Biochemist: Which surface of the target does the binder cover? The target is a ferric uptake regulation protein from Actinomycetota: MEAHSESVHDQVSQRLRKSGLVYTAGRRQLVDLLLQFGRPATVPELLKRGSRLTQSSMYRNLADLEEMKIIHKVSGNDDHARYELTEEFIGHHHHLICVRCGAIDDFVVTSDTEHALDAALARAARSAKFTVSGHRLDALGLCARCKR

The starting antibody Fv is: VH: DVQLQESGPSLVKPSQTLSLTCSVTGDSEGVRNLSWIRKFPGNRLEYMGYVNKYGRPYYNPSLKSRISITRDTSKNQYYLDLNSVTTEDTATYYCANYLLSYWGQGTLVTVSA VL: DIVLTQSPATLSVTPGNSVSLSCRASQSDDGSVHWYQQKSHESPRLLIKYADELQSGIPSRFRGRGRGTRFRLSINSVETEDFGMYFCQQTYTSPPTFGGGTKLEIK

Predicted complex (target, then binder):
């Protein structure tokens, strides 16, 4: 993987070009906001943090980027969808979900732990004759605010 | 709220590795991806690269054979290693967030025999 | 790489007068040009994002404009606290690059 030699913008631009789409200034600014945020973000959070995009433009860009698998939704325990760049662009990670308020943060584990997880999943898949293509791991609990 | 602070040696010999630490304190919610920038004598700024919170970096191609940017999640610290330095690497080094809206104070590193 | 050429290199001004600083890109840009101020012994300070988006806490006397290859930072009625270096930066094409700076000094 050559992520450190090619920027996220270059990778996104290549993905859009293959589908005949344009990497507009609005889409570029949205990717910048997602990179700046560093955790799954709601539309209100993205709009507040200084994008020149209107609300309708924001939703259109999110829908287009999601269709192209550049971003994906992360659901919490509330009515707000949250968005982040897919792992192809930012790296493998997992989510912490507050079961009370729906707040989402994220975490990584060591590569040794990821290998142990992959090995365990591969063993389970063999006995079920299943082919594993990936995994998601959500940790459920209470955020700092909710555990008071 | 968020404070960024560079630390490390102020003098490094040619051919050695320059190693700096950026410590993040306060509300770190706005500093999830961390960039390194340097300013040479004569006021030339160079964007060196960043690392995201998951450990994936981006490096300026001009540095890619010599640079490593990493992080320690348990200490909320970020590291810059620049290998095989020469006097041309003498500069003030800054850490900053991805969009460069928060900057550390900067630390001058001189490369001299 | 996109080269950003800032002019003039040095601009002397009497406080109260207005100035305009130029940043020219070697290639057309979608407005991903940002402006920073750096005073002596301080870190750079972000003033403007995306050509014209004034950042929170920055005085309204600062205004950014531009598109394509030509970008400008205007300071209406320069105050004594405004003297220092001004840099433009592009983030349209990797790697991000900075201009060479304009020094704003008292006349």
């Amino acid at each position: 993987m050559e992520a450190h030699s090619e920027s996220v913008h270059d990778q996104v631009s290549q993905r859009l070009r293959k589908s005949g789409l344009v990497y507009t200034a609005g889409r570029r600014q949205l990717v910048d906001l997602l990179l700046q945020f560093g955790r799954p973000a709601t539309v209100p959070e993205l709009l507040k943090r200084g994008s020149r995009l209107t609300q309708s433009s924001m939703y259109r860009n999110l829908a287009d980027l999601e269709e192209m698998k550049i971003i994906h939704k992360v659901s919490g325990n509330d009515d707000h969808a949250r968005y982040e760049l897919t792992e192809e662009f930012i790296g493998h990670h997992h989510h912490l979900i507050c079961v009370r308020c729906g707040a989402i943060d994220d975490f990584v584990v060591t590569s040794d732990t990821e290998h142990a997880l992959d090995a365990a999943l591969a063993r389970a898949a063999r006995s079920a004759k299943f082919t594993v293509s990936g995994h998601r791991l959500d940790a459920l609990g209470l955020c700092a605010r909710c555990k008071r | 709220d968020v404070q960024l602070q560079e630390s490390g040696p102020s003098l490094v010999k040619p051919s050695q590795t320059l190693s700096l630490t950026c410590s993040v304190t306060g509300d770190s919610e706005g500093v999830r991806n961390l960039s390194w920038i340097r300013k040479f004598p004569g006021n030339r700024l160079e964007y060196m690269g960043y690392v995201n919170k998951y450990g994936r970096p981006y490096y300026n191609p001009s540095l890619k054979s010599r640079i490593s940017i990493t992080r320690d999640t348990s200490k909320n610290q970020y590291y810059l290693d620049l290998n095989s330095v020469t006097t041309e690497d003498t500069a003030t080094y800054y850490c900053a967030n991805y969009l460069l809206s928060y900057w550390g104070q900067g630390t001058l590193v001189t490369v001299s025999a | 790489d996109i080269v950003l050429t800032q002019s003039p290199a040095t601009l002397s001004v009497t406080p109260g007068n207005s100035v305009s600083l130029s940043c020219r890109a070697s290639q057309s840009d979608d407005g991903s040009v940002h402006w920073y101020q750096q005073k002596s012994h301080e870190s750079p300070r972000l003033l403007i994002k995306y050509a014209d988006e004034l950042q929170s806490g920055i005085p309204s006397r600062f205004r950014g404009r531009g598109r394509g290859t030509r970008f400008r930072l205007s300071i209406n009625s320069v105050e004594t606290e405004d003297f220092g270096m001004y840099f433009c930066q592009q983030t349209y094409t990797s790697p991000p690059t900075f201009g060479g700076g304009t020094k704003l000094e008292i006349k």

Structural biologist: It covers the N-terminal segment, nearby helices and loops, and an acidic stretch of strand. All structures and outcomes here are computed, not measured. Numbering is sequential along each chain; binder residues carry VH or VL, and unprefixed residues are the target's. Each mutant builds on the template, the best design so far.

Biochemist: What does VH Y54H + VL T93K do?

Structural biologist: VH Y54 lies against I90, H93, D106 and V108, hydrogen-bonding to D106; VL T93 has no lasting contact. Predicted binding is improved, and both replacements enter the template. The histidine keeps those contacts and adds a hydrogen bond to the I90 backbone. The lysine finds no partner, so the compact polar ring is the likelier cause.

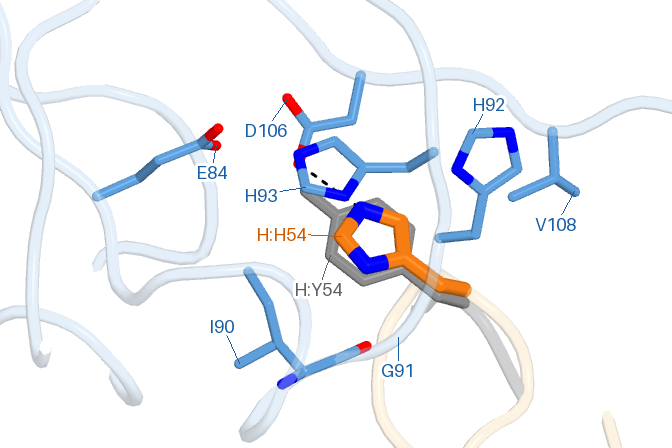
VH Y54H beside I90, H93, D106 and V108, with the old side chain gray, the new orange and target residues blue. Here and below, any dashes link polar atoms that lie close in one sampled model; the description keeps to bonds found in a majority of the models.

Biochemist: What about VH P57R + VL S32Y?

Structural biologist: VH P57 rests on H4, and VL S32 grazes R28. Computed binding goes down. The arginine hardly reaches H4. The tyrosine bonds to the A25 and Q29 backbones and covers A25 and R28, perhaps crowding out VL D30, which loses its A25 contact and R28 salt bridge.

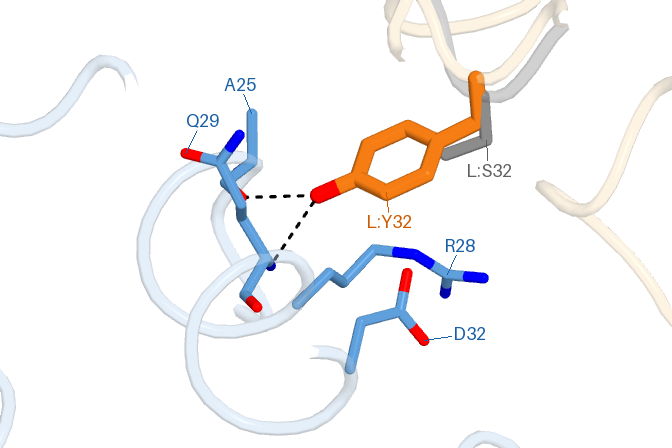
VL S32Y near A25, R28 and Q29.

Biochemist: And VH R56K + VL Y92F?

Structural biologist: VH R56 bonds to the E87 and E88 backbones and leans on F89 and I90; VL Y92 contacts R28. Predicted binding is unchanged, so the template stays. Lysine keeps all but the E87 bond. Phenylalanine preserves the packing and main-chain bond to R28, suggesting the hydroxyl is dispensable.

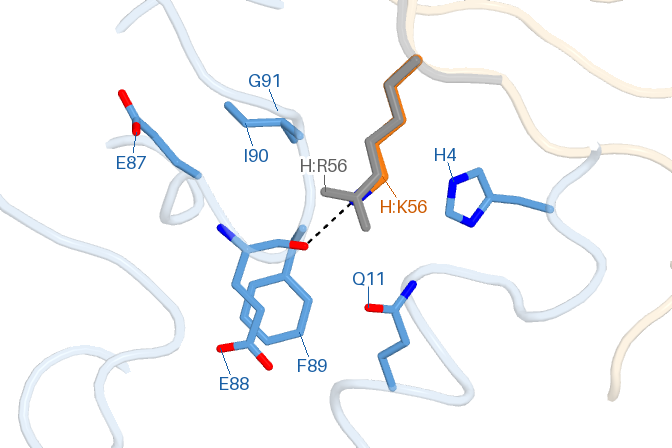
VH R56K beside E87, E88, F89 and I90.

Biochemist: How does VH N33K + VH Y59S fare?

Structural biologist: VH N33 bonds to the L35 backbone; VH Y59 touches A3 and pairs backbones with H4. This mutant is predicted to destabilize the complex greatly. It cannot be placed reliably on the target, so contacts cannot explain the loss.

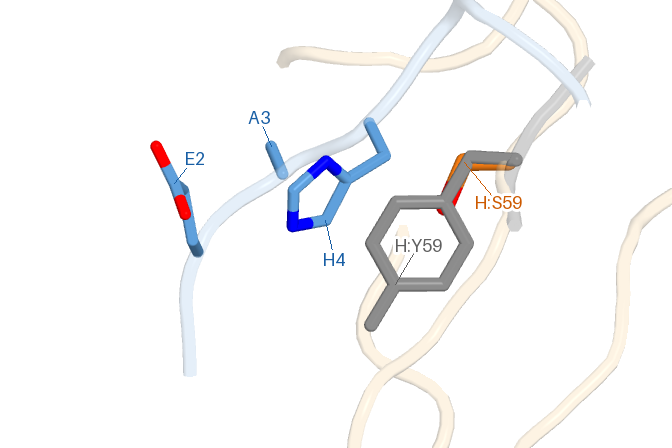
VH Y59S laid onto the template's pose, near E2, A3 and H4.

Biochemist: What happens with VH Y59L + VH L99P?

Structural biologist: VH Y59 meets A3 and H4, while VH L99 lies against D32 and Q36, its backbone bonding to Q36. The modelled interaction gets weaker. The new leucine keeps the H4 bond but loses A3. Proline, lacking an amide hydrogen, loses the Q36 bond, and the D32 contact goes too. Either replacement could be responsible.

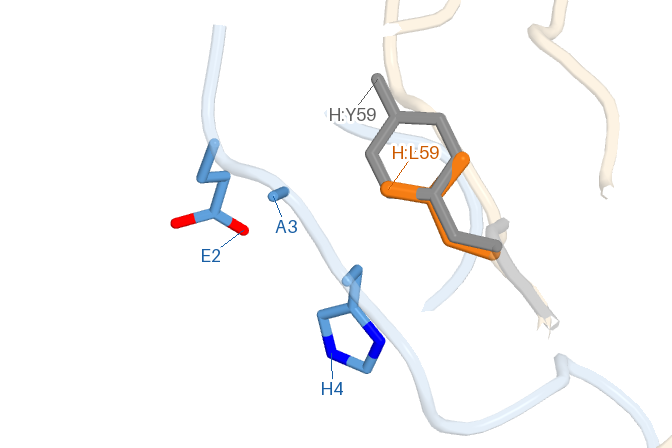
VH Y59L near E2, A3 and H4.

Biochemist: And VL D30E + VL T91V?

Structural biologist: VL D30 touches A25 and forms a salt bridge with R28; VL T91 brushes H9. Predicted binding is reduced. Valine still brushes H9, but glutamate only skims V22, Y23 and R28. Despite the same charge, its extra length may spoil the geometry.

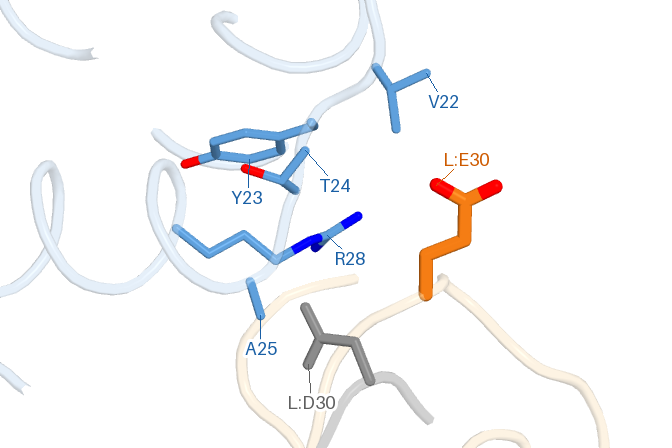
VL D30E near V22, Y23, A25 and R28.

Biochemist: What if VH R56K + VH P57R come together?

Structural biologist: VH R56 engages E87 through I90, and VH P57 rests on H4. Computed binding holds level. Both new residues bond to H4, perhaps offsetting the lost E87 bond and the lost salt bridge between VL D52 and R52.

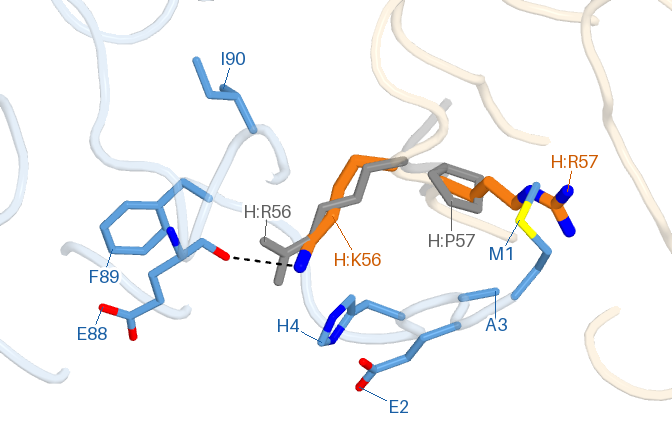
VH R56K + VH P57R near A3, H4, E88 and I90.

Biochemist: What about VH K53N + VH G55D?

Structural biologist: VH K53 forms a salt bridge with D105 and bonds to the D106 backbone; VH G55 has no stable contact. The pair is predicted to stabilize the complex and joins the template. Asparagine bonds to the G38 backbone instead, while aspartate just grazes V108. The new bond may suit this site better than the salt bridge, but neither replacement is isolated.

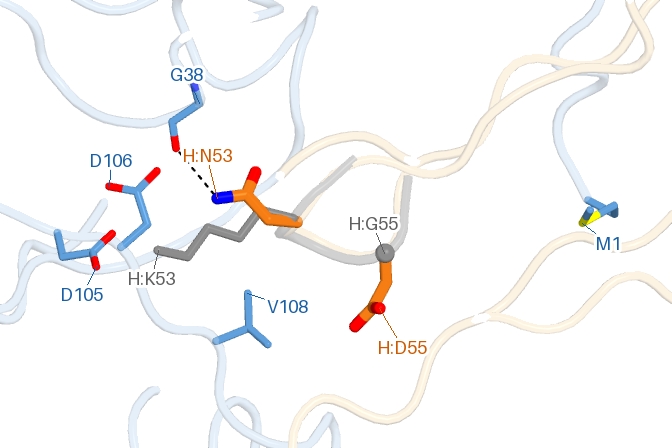
VH K53N + VH G55D near G38, D105, D106 and V108.

Biochemist: How does VH H54Y + VL Y92F compare?

Structural biologist: VH H54 bonds to D106 and the I90 backbone, and VL Y92 contacts R28. Computed binding goes down. The R28 and D106 contacts survive, but tyrosine loses the I90 bond. Since VL Y92F is tolerated in another pair, losing the histidine probably matters more.

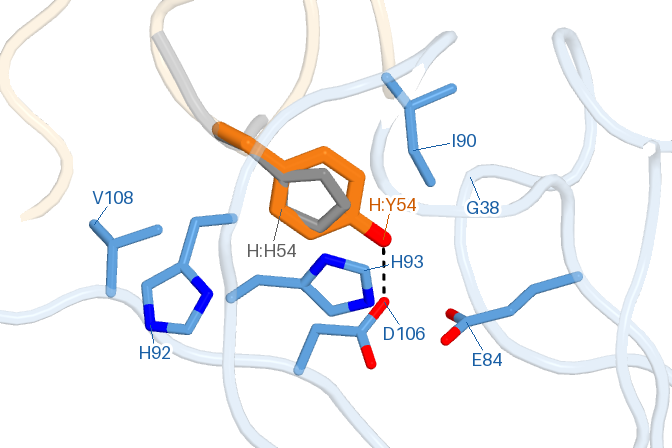
VH H54Y beside I90, H93, D106 and V108.

Biochemist: And VH Y58P + VH S101D?

Structural biologist: VH Y58 lies along S5, E6 and S7; VH S101 scarcely reaches Q36. The modelled interaction gets weaker. Aspartate gains a bond to Q36, but proline loses the tyrosine's contacts, and VH N52 and VH N53 lose their bonds to the target backbone. Proline may distort CDR-H2.

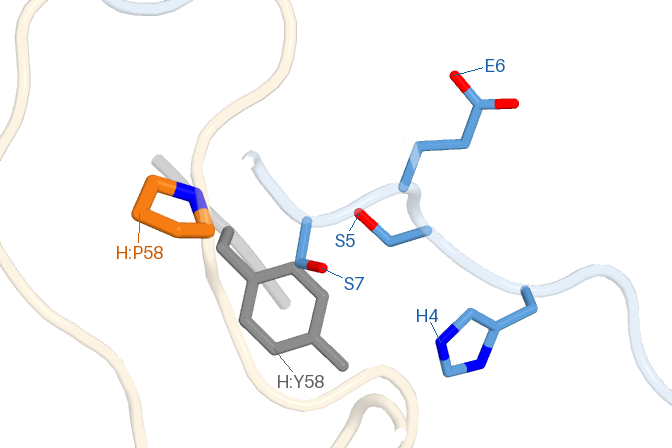
VH Y58P near S5, E6 and S7.

Biochemist: What does VH N33A + VL S32G do?

Structural biologist: VH N33 bonds to the L35 backbone, and VL S32 grazes R28. Predicted binding is unchanged. Neither small residue holds a contact, and VL D30 loses A25 and R28. The contacts don't explain this tolerance, but those interactions appear not to be essential.

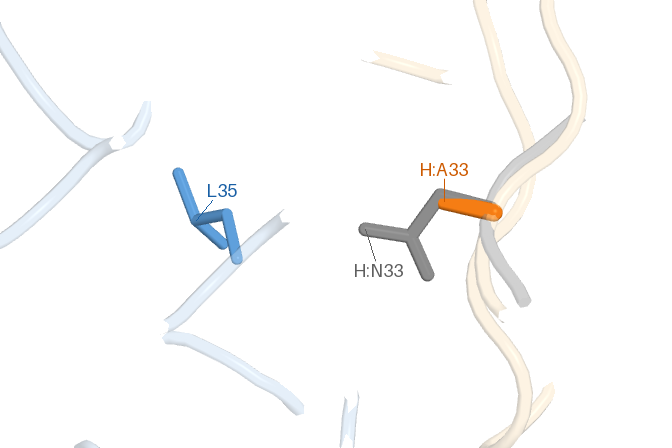
VH N33A beside L35.

Biochemist: And VH Y50M + VH D55N?

Structural biologist: VH Y50 lightly touches V8 and L35, as VH D55 does V108. The modelled interaction stays about the same. Methionine makes no lasting contact and asparagine still skims V108, suggesting that neither the ring nor the negative charge contributes much.

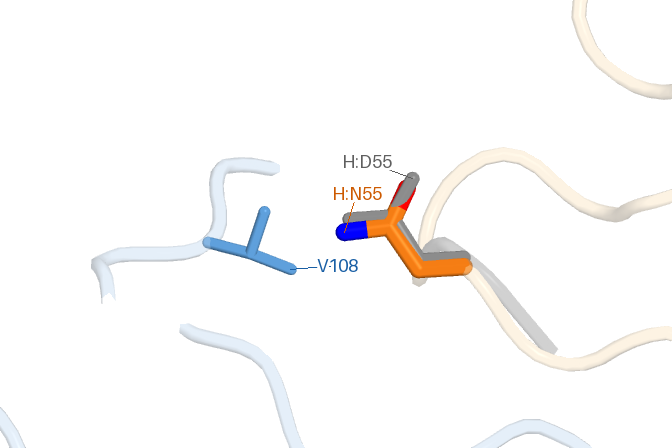
VH D55N beside V108.

Biochemist: What happens with VH N53F + VH N97H?

Structural biologist: VH N53 bonds to the G38 backbone, and VH N97 brushes Q36. Predicted binding is reduced. Histidine remains marginal, while phenylalanine trades the G38 bond for packing against D106, plausibly a poor exchange on an acidic surface. Bonds from VH N33 to L35 and VH L99 to Q36 also disappear.

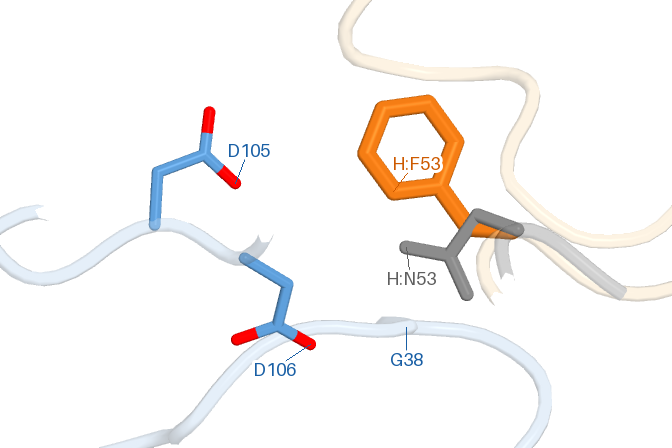
VH N53F near G38, D105 and D106.

Biochemist: How about VH Y58Q + VL S94K?

Structural biologist: VH Y58 covers S5 through S7; VL S94 hardly meets S7 and D10. Computed binding holds steady. Glutamine bonds to the E6 backbone, and lysine to those of H4 and S5. These bonds may compensate for the lost ring packing and the lost pairing of VH Y59 with H4.

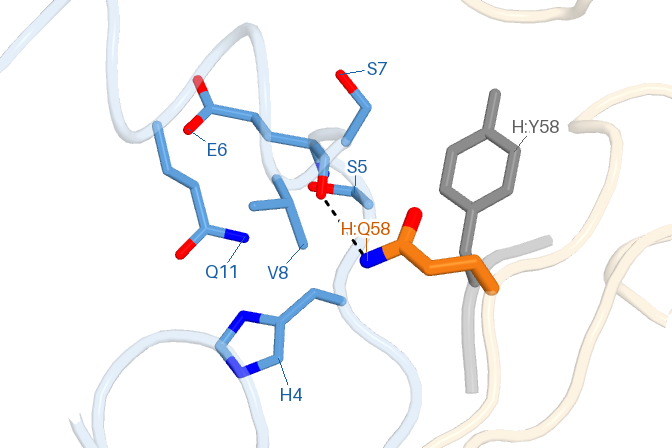
VH Y58Q near H4, S5, E6 and S7.

Biochemist: And VH H54F + VL S32V?

Structural biologist: VH H54 bonds to I90 and D106, and VL S32 grazes R28. The pair is predicted to destabilize the complex. Phenylalanine fills the same site but cannot make either hydrogen bond, a likely cost. Valine still grazes R28, though VL D30 loses A25 and R28, which may contribute.

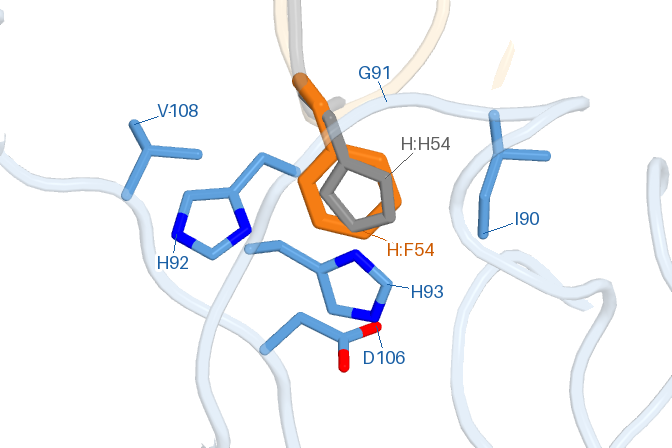
VH H54F beside I90, H93, D106 and V108.

Biochemist: What does VH N33L + VH Y50I do?

Structural biologist: VH N33 bonds to the L35 backbone; VH Y50 skims V8 and L35. Predicted binding is unchanged. Isoleucine has no steady partner, while leucine settles against L35, so nonpolar packing may stand in for the hydrogen bond.

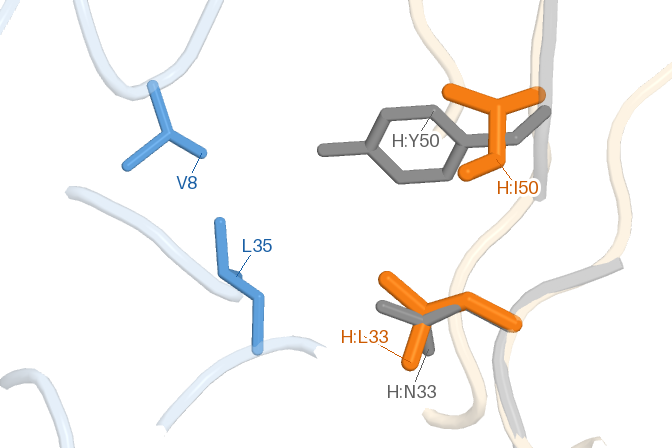
VH N33L + VH Y50I near V8 and L35.

Biochemist: Which design comes out best overall?

Structural biologist: The one carrying VH K53N + VH Y54H + VH G55D + VL T93K. Its predicted binding is improved over the start, and its interface is modelled with confidence. Its sequence is: VH: DVQLQESGPSLVKPSQTLSLTCSVTGDSEGVRNLSWIRKFPGNRLEYMGYVNNHDRPYYNPSLKSRISITRDTSKNQYYLDLNSVTTEDTATYYCANYLLSYWGQGTLVTVSA VL: DIVLTQSPATLSVTPGNSVSLSCRASQSDDGSVHWYQQKSHESPRLLIKYADELQSGIPSRFRGRGRGTRFRLSINSVETEDFGMYFCQQTYKSPPTFGGGTKLEIK

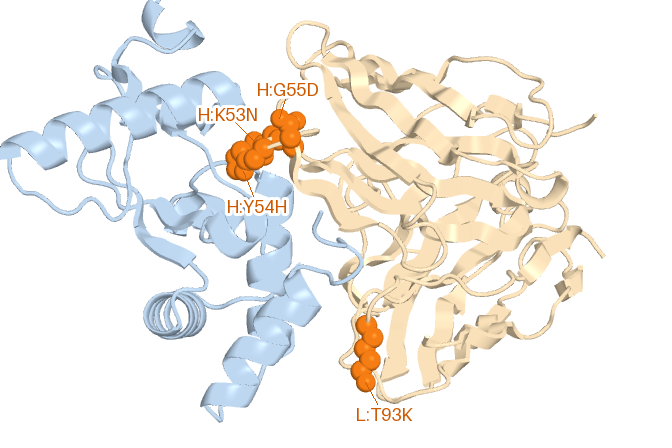
The whole final complex, target pale blue and binder pale orange, with side chains that differ from the start as orange spheres.

Biochemist: So what does this target want from a binder?

Structural biologist: The predictions favor polar CDR-H2 side chains that reach exposed target backbone. The clearest case is histidine at VH 54, bonding to both I90 and D106. Alongside it sit asparagine at VH 53 for G38, and arginine or lysine at VH 56 for E88. VH 58 accepts tyrosine, or glutamine when paired with VL S94K. Elsewhere, VH Y59 meets the N-terminal segment, VH Y98 and VH L99 cover D32 and Q36, and the short acid VL D30 pairs with R28, although one mutant loses that bridge at no predicted cost.

The predictions disfavor tyrosine or phenylalanine at VH 54, phenylalanine at VH 53, proline at VH 58 or VH 99, glutamate at VL 30, and larger residues at VL 32. VH 33 tolerates alanine or leucine, but VH N33K + VH Y59S brings the largest computed loss. Because every mutant carries paired replacements, these single-position preferences remain inferences.